Fitting a minibinder to the pyruvate formate-lyase activating enzyme

The surface that this binder covered on PflA, the pyruvate formate-lyase activating enzyme, was mostly loops, with some strand and the edge of a helix. It offered tyrosine rings, a lysine and stretches of exposed backbone. The binder was an 85-residue helical miniprotein. All structures and binding changes here came from a computer model's assessment of predicted interfaces, and none was measured.

Target sequence: MNNEQKPNLREAKFWEPLADRKGWVKCNLCHRRCLIAPGRWGACGVRRNLDGRLYTYVYGLLTAYNLDPIEKKPLSHFNPGSEVLSISTVGCDFYCQFCQNWEISQSRLEKGLYGEYRSPDDVVRDAINVGADGISYTYNEPTIMYEYMYDVAVRAKKFGLFNTMVTNGYMTPEAVDEIGSYMDAATVDFKGGGNKEFYRKFMGVPDPEPIFETLKAMKEKGIWIEITNLVVPKYGDNEDDIRKLARWIVDNLGDRVPFHLLKFYPEYKMIDLESTPVKTLERLAKAAKEEGLKYVYIGNVPGHPLEHTYCPSCGYPVIERYGFYVTAWRLTKDNRCPRCGAKIDIVGAFRNKAGAASIPLM

Starting binder: GLLERIREAFEAVRTRKLTVGQRNRMFINIVMGLVLFKYVLKGVTPEEIEEMKELVREVLAVLEKADVDPDSKKLMIEQLKKLAQ

Predicted starting complex, target first:
């Protein structure tokens, strides 16, 4: 009601005024914790200080509205074979030079509004009508659309839809604490092995260390976590960095957290690099398994044997995949390996959706 | 239907000016669509399977000469040969 003239304009969450700079605010939504002068915008391009109060301009301004298979996120252990309504806005708190979605992630609302408004009720109704099993907040960075994501997620959960996000992991622990009862799973992107210089130079992020705090907060709230790592040749393919990240996961989140090594394909500002050699991915996958991770995948290489889920005890291929689609499901009804009886870590249920509309053919 | 959409994507990959990466992604998506058609969709008739196999042969012929990622190309060709059987 109160936003009928500008439904996309809402007072933001997770900010405070600065006591020592009149009219300035501090945004606490992501770990950048921007200090924003009156009239100015945060780094994400969608939050603005208006007269000493922080507002979001991106509420419900959707730039994508697609039915996707869950494996595309990737999530291999969460409701496998299900379909999600994927939504996004413009903006991102990172400046990744390799972003596959740079046209929306690097857009800024200061230059004009961009997106088509959809209310949270519209999104949930549409998800139900197209037969989606859940909603995924993805493509750009869902953290920066937090107020909208929260409102959609709360409503989606009431109607039995699950919620997942694909995120760079820079959401603050206080924001995770608020949304965590409504967020069922997260795909958290650690790129270049979490190398600090890689983050600084190619992503415009001075320090990836806060992401570890966020991951702990997600675990504490019971969010199912799968971790991706984009392997960028030359700059972000260091084996020691991957081993350190894998060891940290084992020690702090558990050895059953799925770890996805993703093949890089040249994009945006890094079009002159080569794609990641498959042999590099295989070497790094072996390294991650040696540190103790039980579920290690290679992604963006359809047909590779490490798309499958193998029993961590006996090696039997309990789930087979090609790209985003489950092609064989061999688990017992109680999610055990049929060969040796070992428990396989699956959250939710296998959904054998034949989602022709979810194929991203263009 | 799904086969018509796959054929449209195949025509686009043959006619559009694309980078190696863009072409690679489009072929990957085409092959995934064919896998979905053969192994995941329910109610596919024997006649529709034969139509799919004809498209698979067309895609295979073009892909063998296409400038795409070599590792992806090898795996896609292996999958297409399985689909053609």
């Amino acid at each position: 009601m109160n936003n009928e003239q500008k439904p996309n304009l809402r007072e933001a969450k997770f900010w405070e005024p600065l006591a020592d700079r009149k009219g300035w605010v501090k945004c606490n939504l992501c770990h950048r914790r921007c200090l924003i002068a009156p009239g100015r915008w945060g780094a994400c391009g969608v939050r603005r200080n208006l007269d000493g109060r922080l507002y979001t301009y991106v509420y419900g301004l959707l730039t994508a509205y697609n039915l996707d298979p869950i494996e595309k996120k990737p999530l291999s252990h969460f409701n496998p074979g299900s379909e999600v309504l994927s939504i996004s806005t413009v903006g991102c708190d990172f400046y990744c030079q390799f972003c596959q979605n740079w046209e929306i992630s690097q857009s800024r609302l200061e230059k004009g509004l961009y997106g088509e408004y959809r209310s949270p009720d519209d999104v949930v109704r549409d998800a139900i009508n197209v037969g989606a099993d859940g909603i995924s907040y993805t493509y750009n960075e869902p953290t920066i659309m937090y107020e909208y994501m929260y409102d959609v997620a709360v409503r989606a959960k009431k109607f039995g839809l699950f919620n997942t996000m694909v995120t760079n992991g820079y959401m603050t622990p206080e924001a995770v604490d608020e949304i965590g009862s409504y967020m069922d799973a997260a795909t958290v992107d650690f790129k270049g092995g979490g190398n600090k210089e890689f983050y600084r130079k190619f992503m415009g992020v001075p320090d990836p260390e806060p992401i570890f705090e966020t991951l702990k907060a997600m675990k504490e709230k019971g969010i199912w976590i799968e971790i991706t790592n984009l392997v960028v040749p030359k700059y972000g393919d260091n084996e020691d960095d991957i081993r350190k990240l894998a060891r940290w996961i084992v020690d702090n989140l558990g050895d059953r957290v799925p770890f996805h090594l993703l093949k890089f394909y040249p994009e945006y500002k890094m079009i002159d690099l080569e794609s990641t050699p498959v042999k590099t991915l295989e070497r790094l996958a072996k390294a991650a398994k040696e540190e103790g991770l039980k579920y290690v995948y290679i992604g963006n290489v359809p047909g590779h044997p490490l798309e499958h889920t193998y029993c961590p005890s006996c090696g039997y291929p309990v789930i087979e995949r090609y790209g985003f689609y489950v092609t064989a499901w061999r688990l017992t009804k109680d999610n055990r390996c049929p060969r040796c009886g070992a428990k396989i870590d699956i959250v939710g249920a296998f959904r054998n959706k034949a989602g022709a509309a979810s194929i991203p053919l263009m | 239907g799904l086969l018509e959409r796959i054929r449209e994507a195949f025509e686009a990959v043959r006619t559009r000016k694309l980078t190696v990466g863009q072409r690679n992604r489009m072929f990957i998506n085409i092959v995934m669509g064919l896998v979905l058609f053969k192994y995941v969709l329910k109610g596919v008739t024997p006649e529709e399977i034969e139509e799919m196999k004809e498209l698979v042969r067309e895609v295979l012929a073009v892909l063998e000469k296409a400038d795409v990622d070599p590792d992806s190309k090898k795996l896609m060709i292996e999958q297409l040969k399985k689909l053609a059987q």

The first variant combined Val13Leu, Leu36Lys and Ser72Asp, and its predicted affinity was higher than the starting design's. In the binder's second helix, Leu36 had rested against the target's Tyr325, Gly355 and Ile359. Lysine gave up Ile359, kept the others and hydrogen-bonded to the Gly355 backbone. In the fourth helix, Asp72 preserved serine's hydrogen bond to the target's Tyr265 and added a salt bridge to its Lys263. Position 13 had no lasting contact either way, while the binder's Leu2 and Arg5 let go of the target. The new polar interactions plausibly helped, though no substitution was tested alone. All three were carried forward in the current lead.

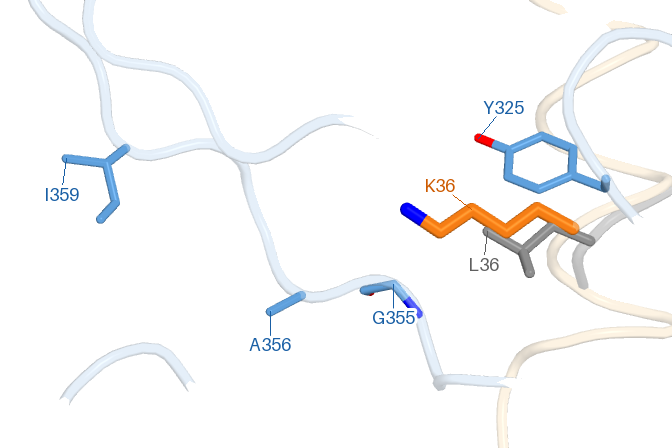
Leu36Lys near the target's Tyr325, Gly355, Ala356 and Ile359, with the old side chain gray, the new one orange and target residues blue. Each close-up shows one of several predicted models, with close polar atoms joined by dashes; the text goes by what most predictions agree on, which may be fewer bonds.

Lys36His, Asp71Asn and Leu75Phe together made predicted affinity much lower than the current lead's. The binder's Asp71 had hydrogen-bonded to the backbone of the target's Val278, and Leu75 had lain against the target's Gly303 and His304. The variant had no reliable placement, so the shorter reach at 36, the lost charges and the bulk at 75 all remained suspects.

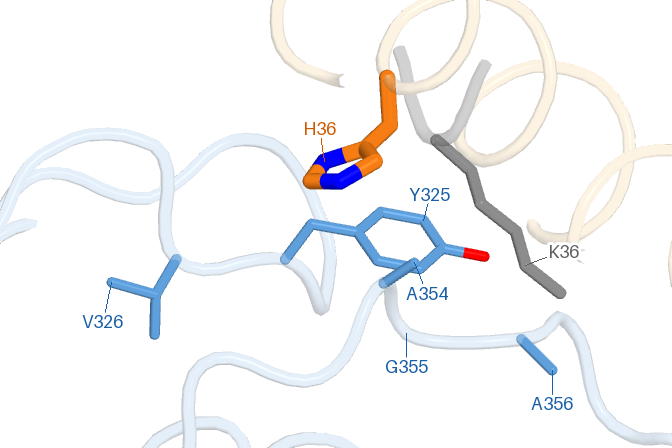
Lys36His beside the target's Tyr325, Gly355 and Ala356.

With Arg5His, Val31Thr and Val35Ile, the design came out behind in the prediction. Position 5 stayed off the target, and second-helix positions 31 and 35 still touched the target's Tyr322. The contacts did not explain the decline, although threonine's hydroxyl may have suited the ring less than valine's methyl.

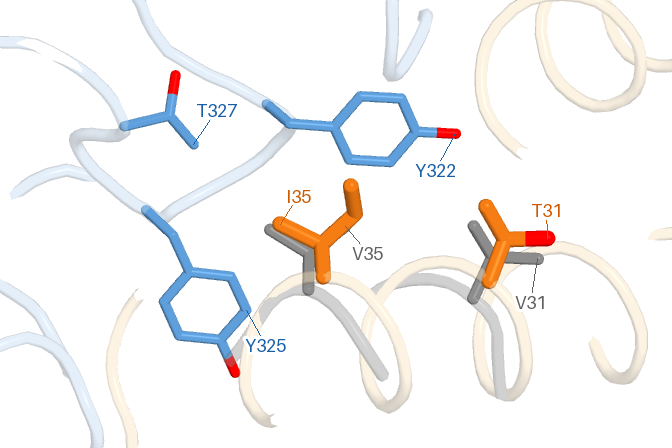
Val31Thr and Val35Ile with the target's Tyr322, Tyr325 and Thr327.

Met76Ile alone decreased predicted affinity sharply. Both side chains only grazed the target's Tyr322, so direct contact offered little explanation. A branched residue may have fitted the binder's fourth helix less comfortably than flexible methionine.

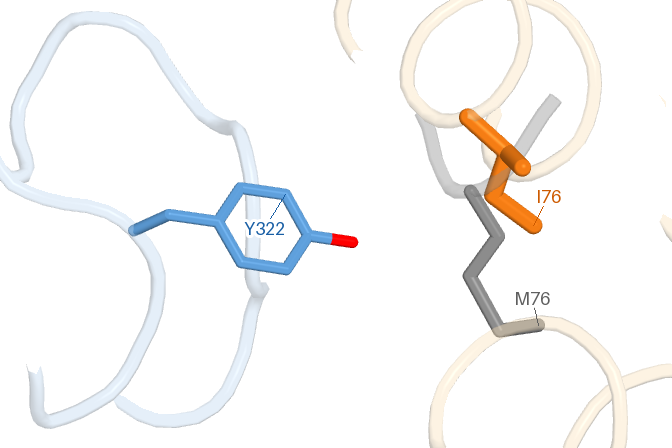
Met76Ile next to the target's Tyr322.

Next came Leu75Ala, which was expected to be a far weaker binder. Leucine had covered the target's Gly303 and His304, whereas alanine merely brushed neighboring Pro302. Glycine leaves its backbone open to a nonpolar partner, and alanine was probably too short to reach it.

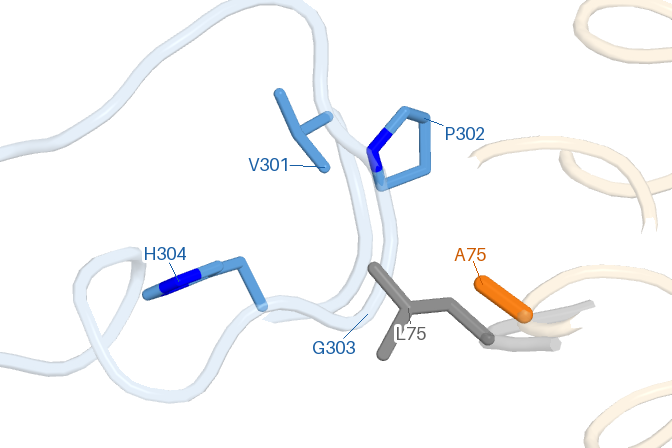
Leu75Ala at the target loop from Val301 to His304.

Predicted binding was greatly reduced by Lys42His, Asp72Glu and Leu75Gln. In a binder loop, His42 formed hydrogen bonds to the target backbone from Lys353 to Gly355, a region lysine had scarcely touched. Glu72 retained the links to the target's Lys263 and Tyr265. However, Gln75 lost the target's His304, and the binder's Asp71 lost its hydrogen bond. Disruption along the fourth helix may have outweighed the new bonds.

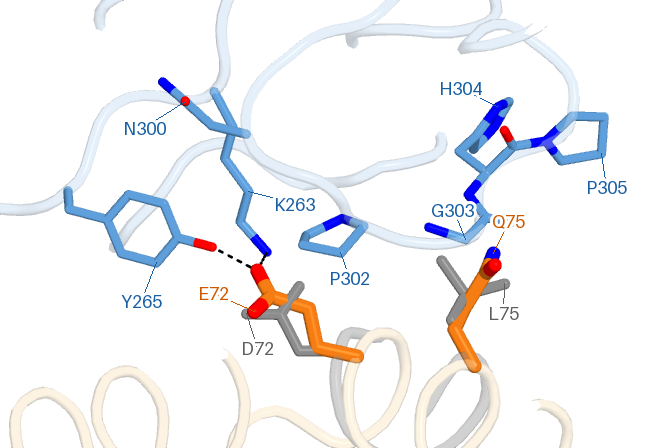
Asp72Glu and Leu75Gln with the target's Lys263, Tyr265, Gly303 and His304.

A variant carrying Arg5Tyr, Met32Gly and Leu75Gln fell far behind in the prediction. Tyr5 made no lasting contact. The binder's Met32 had nestled against the target's Tyr322 and Phe324, but glycine hardly reached the surface, and Gln75 only skimmed the target loop around Gly303. Two hydrophobic contacts had faded together, and glycine may also have loosened the second helix.

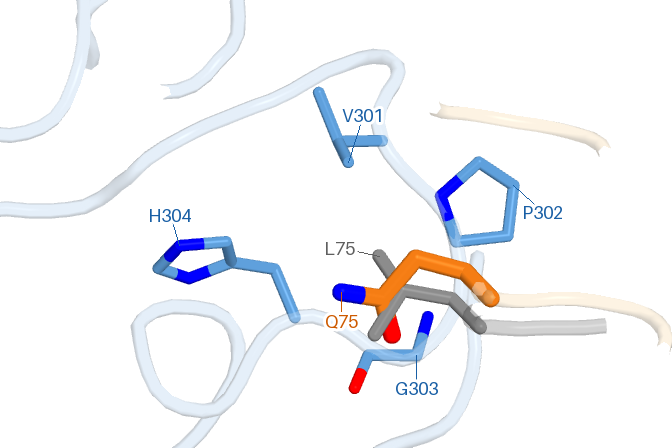
Leu75Gln alongside the target's Val301, Pro302, Gly303 and His304.

For Val31Leu, Val35Leu and Leu41Ala, predicted affinity was much lower. Both binder valines had sat on the target's Tyr322, while Leu41, in a loop, had just brushed the target's Ala354. No dependable binding arrangement emerged. The longer leucines may have crowded the tyrosine, but the substitutions could not be separated.

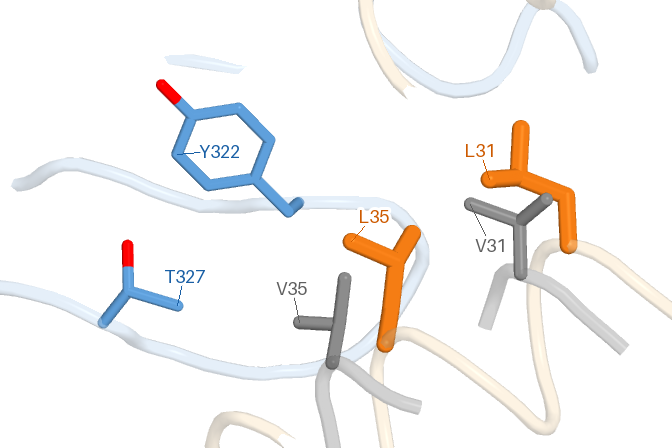
Val31Leu and Val35Leu near the target's Tyr322 and Thr327.

Asn24His, Leu41Phe and Gln79Leu together decreased predicted affinity steeply. The binder's Asn24 and Leu41 had only glancing contacts with the target's Tyr265 and Ala354, respectively, while fourth-helix Gln79 had leaned on the target's Tyr322. Gln79 thus had the most contact to lose, though the variant's uncertain placement left the cause open.

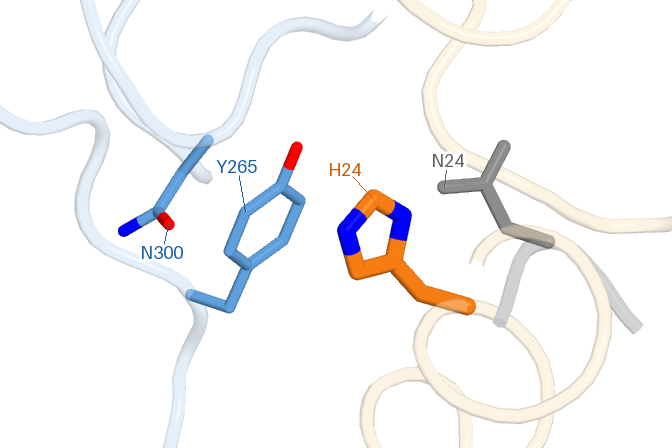
Asn24His with the target's Tyr265 and Asn300.

Tyr39Glu, on its own, increased predicted affinity. At the end of the binder's second helix, glutamate touched the target's Thr327 just as tyrosine had. The differences lay nearby: the binder's Met32 gained contact with the target's Pro302, Lys36 hydrogen-bonded to the target's Ala356 backbone, and the binder's Val40 left Tyr325. A slimmer, charged side chain may have let the helix settle differently. This variant became the current lead, with Glu39 joining the earlier three substitutions.

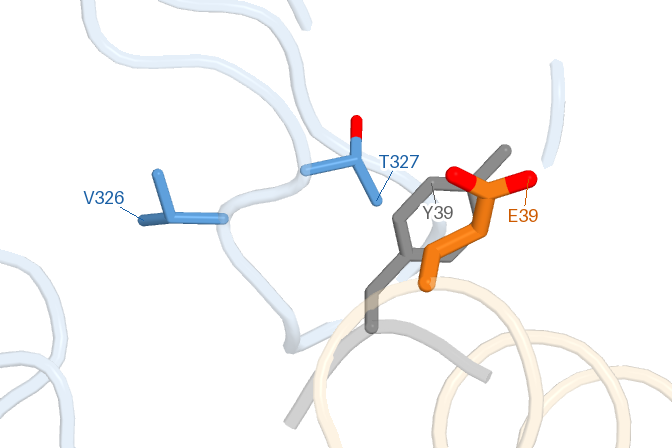
Tyr39Glu beside the target's Val326 and Thr327.

The combination of Val31Trp, Lys42Val and Asp72Glu was expected to be a much weaker binder than the current lead. The original residues had engaged the target's Tyr322, Ala354 and Lys263–Tyr265 pair, respectively, but the variant could not be placed with confidence. Tryptophan was possibly too large against Tyr322. Glu72 had now appeared in two unfavorable variants, though never alone.

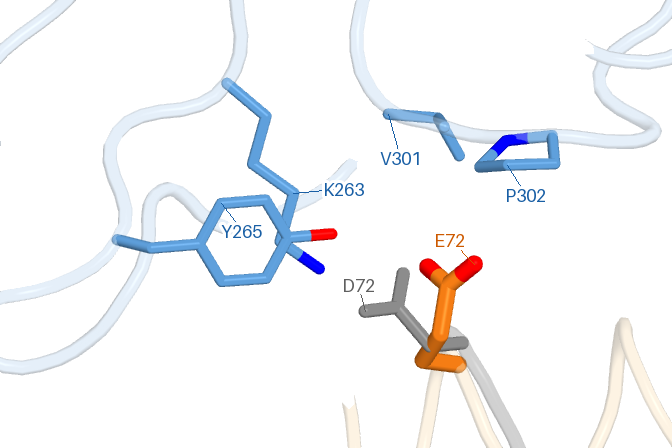
Asp72Glu near the target's Lys263 and Tyr265, with the variant overlaid on the earlier design's pose.

Gln79Leu by itself greatly reduced predicted binding. Glutamine had rested on the target's Tyr322, and with leucine there was no convincing bound structure. This substitution could therefore have accounted for the earlier result with Asn24His and Leu41Phe. Glutamine's polar tip or unbranched stem may have mattered, even without an evident hydrogen bond.

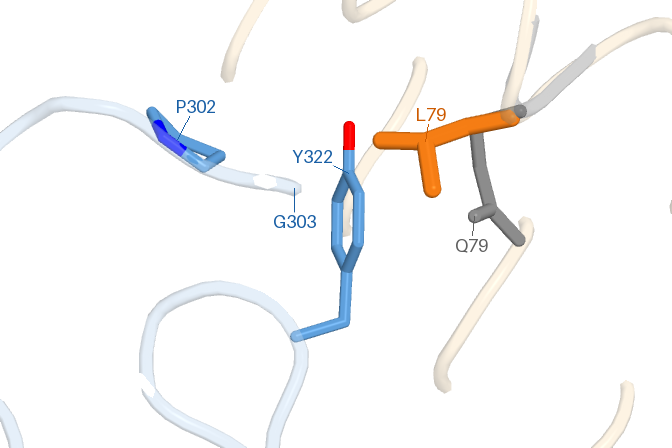
Gln79Leu near the target's Pro302, Gly303 and Tyr322, superimposed on the earlier design's pose.

With Met76Pro, predicted affinity was far lower. Position 76 still only grazed the target's Tyr322, but the binder's Asp71 replaced Asp69 in pairing with the target's Lys263, and Asp72 lost its hydrogen bond to Tyr265. Proline probably distorted the fourth helix. Along with the isoleucine result, this suggested that methionine supported the binder's own structure.

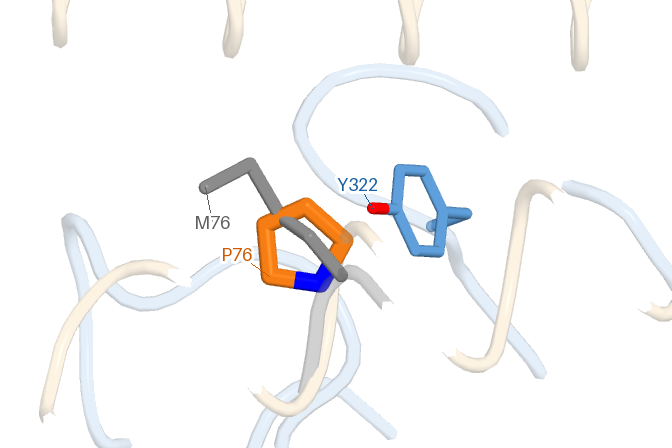
Met76Pro and the target's Tyr322.

The Asn24Glu variant came out behind in the prediction. From the second helix, glutamate made fuller contact with the target's Tyr265 than asparagine had. Meanwhile, the binder's Lys36 lost its hydrogen bond to Ala356, and Lys42 left the target's Ala354. Extra contact at one end may have shifted the other, or the added charge may have sat poorly near the binder's aspartates.

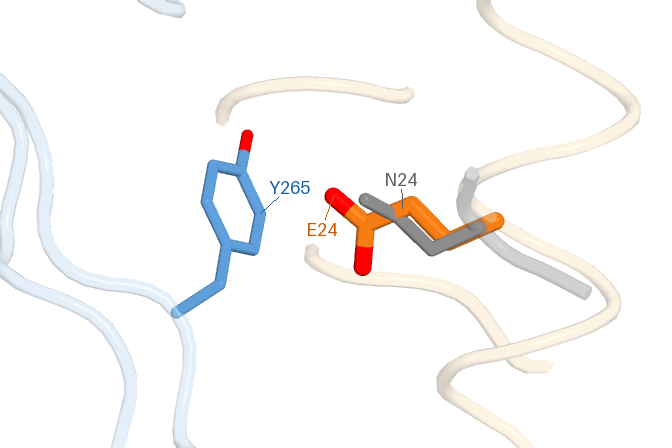
Asn24Glu next to the target's Tyr265.

Leu41Phe left predicted binding essentially unchanged, and the current lead was retained. Leucine had touched the target's Gly355, which phenylalanine only skimmed, suggesting a forgiving loop position. The binder's Lys36 again lost its Ala356 hydrogen bond, so that bond alone was unlikely to explain the previous decline.

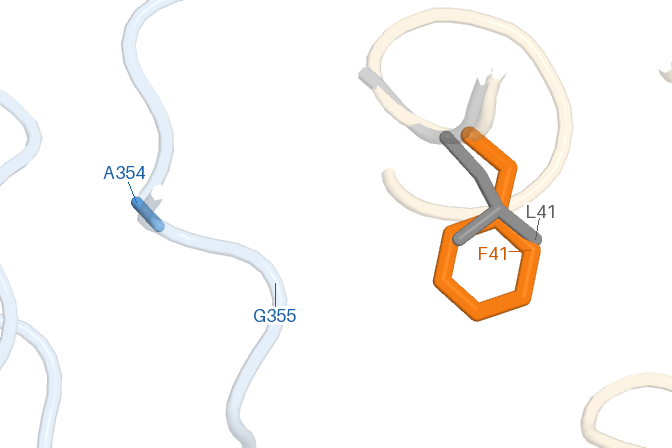
Leu41Phe beside the target's Ala354 and Gly355.

The best design overall carried Val13Leu, Leu36Lys, Tyr39Glu and Ser72Asp. Its interface was modelled with confidence, and its predicted affinity was much higher than the starting design's.

Final binder: GLLERIREAFEALRTRKLTVGQRNRMFINIVMGLVKFKEVLKGVTPEEIEEMKELVREVLAVLEKADVDPDDKKLMIEQLKKLAQ

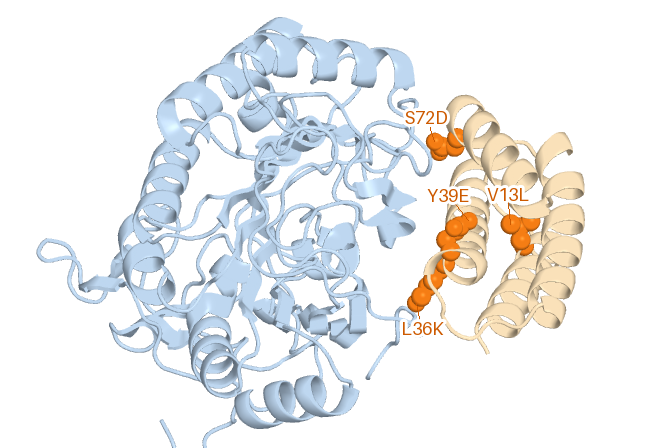
The whole final complex, with the target pale blue, the binder pale orange and side chains that differ from the start as orange spheres.

The predictions favored a binder that surrounded the target's Tyr322 with compact valines at 31 and 35, methionine at 32 and glutamine at 79, and covered the target's Gly303 and His304 with leucine at 75. Around this center, the favored design had aspartates at 69 and 72 facing the target's Lys263, Asp71 at its Val278 backbone, Lys36 reaching the backbone near its Ala356, and glutamate rather than tyrosine at 39.

The clearest things to avoid, each tested alone, were alanine at binder position 75, leucine at 79, isoleucine or proline at 76, and glutamate at 24. Larger residues at 31 and 35, glycine at 32 and glutamate at 72 were disfavored only in combinations. Position 41 tolerated a bigger side chain, but the predictions mostly favored a close fit around Tyr322 and an undisturbed fourth helix.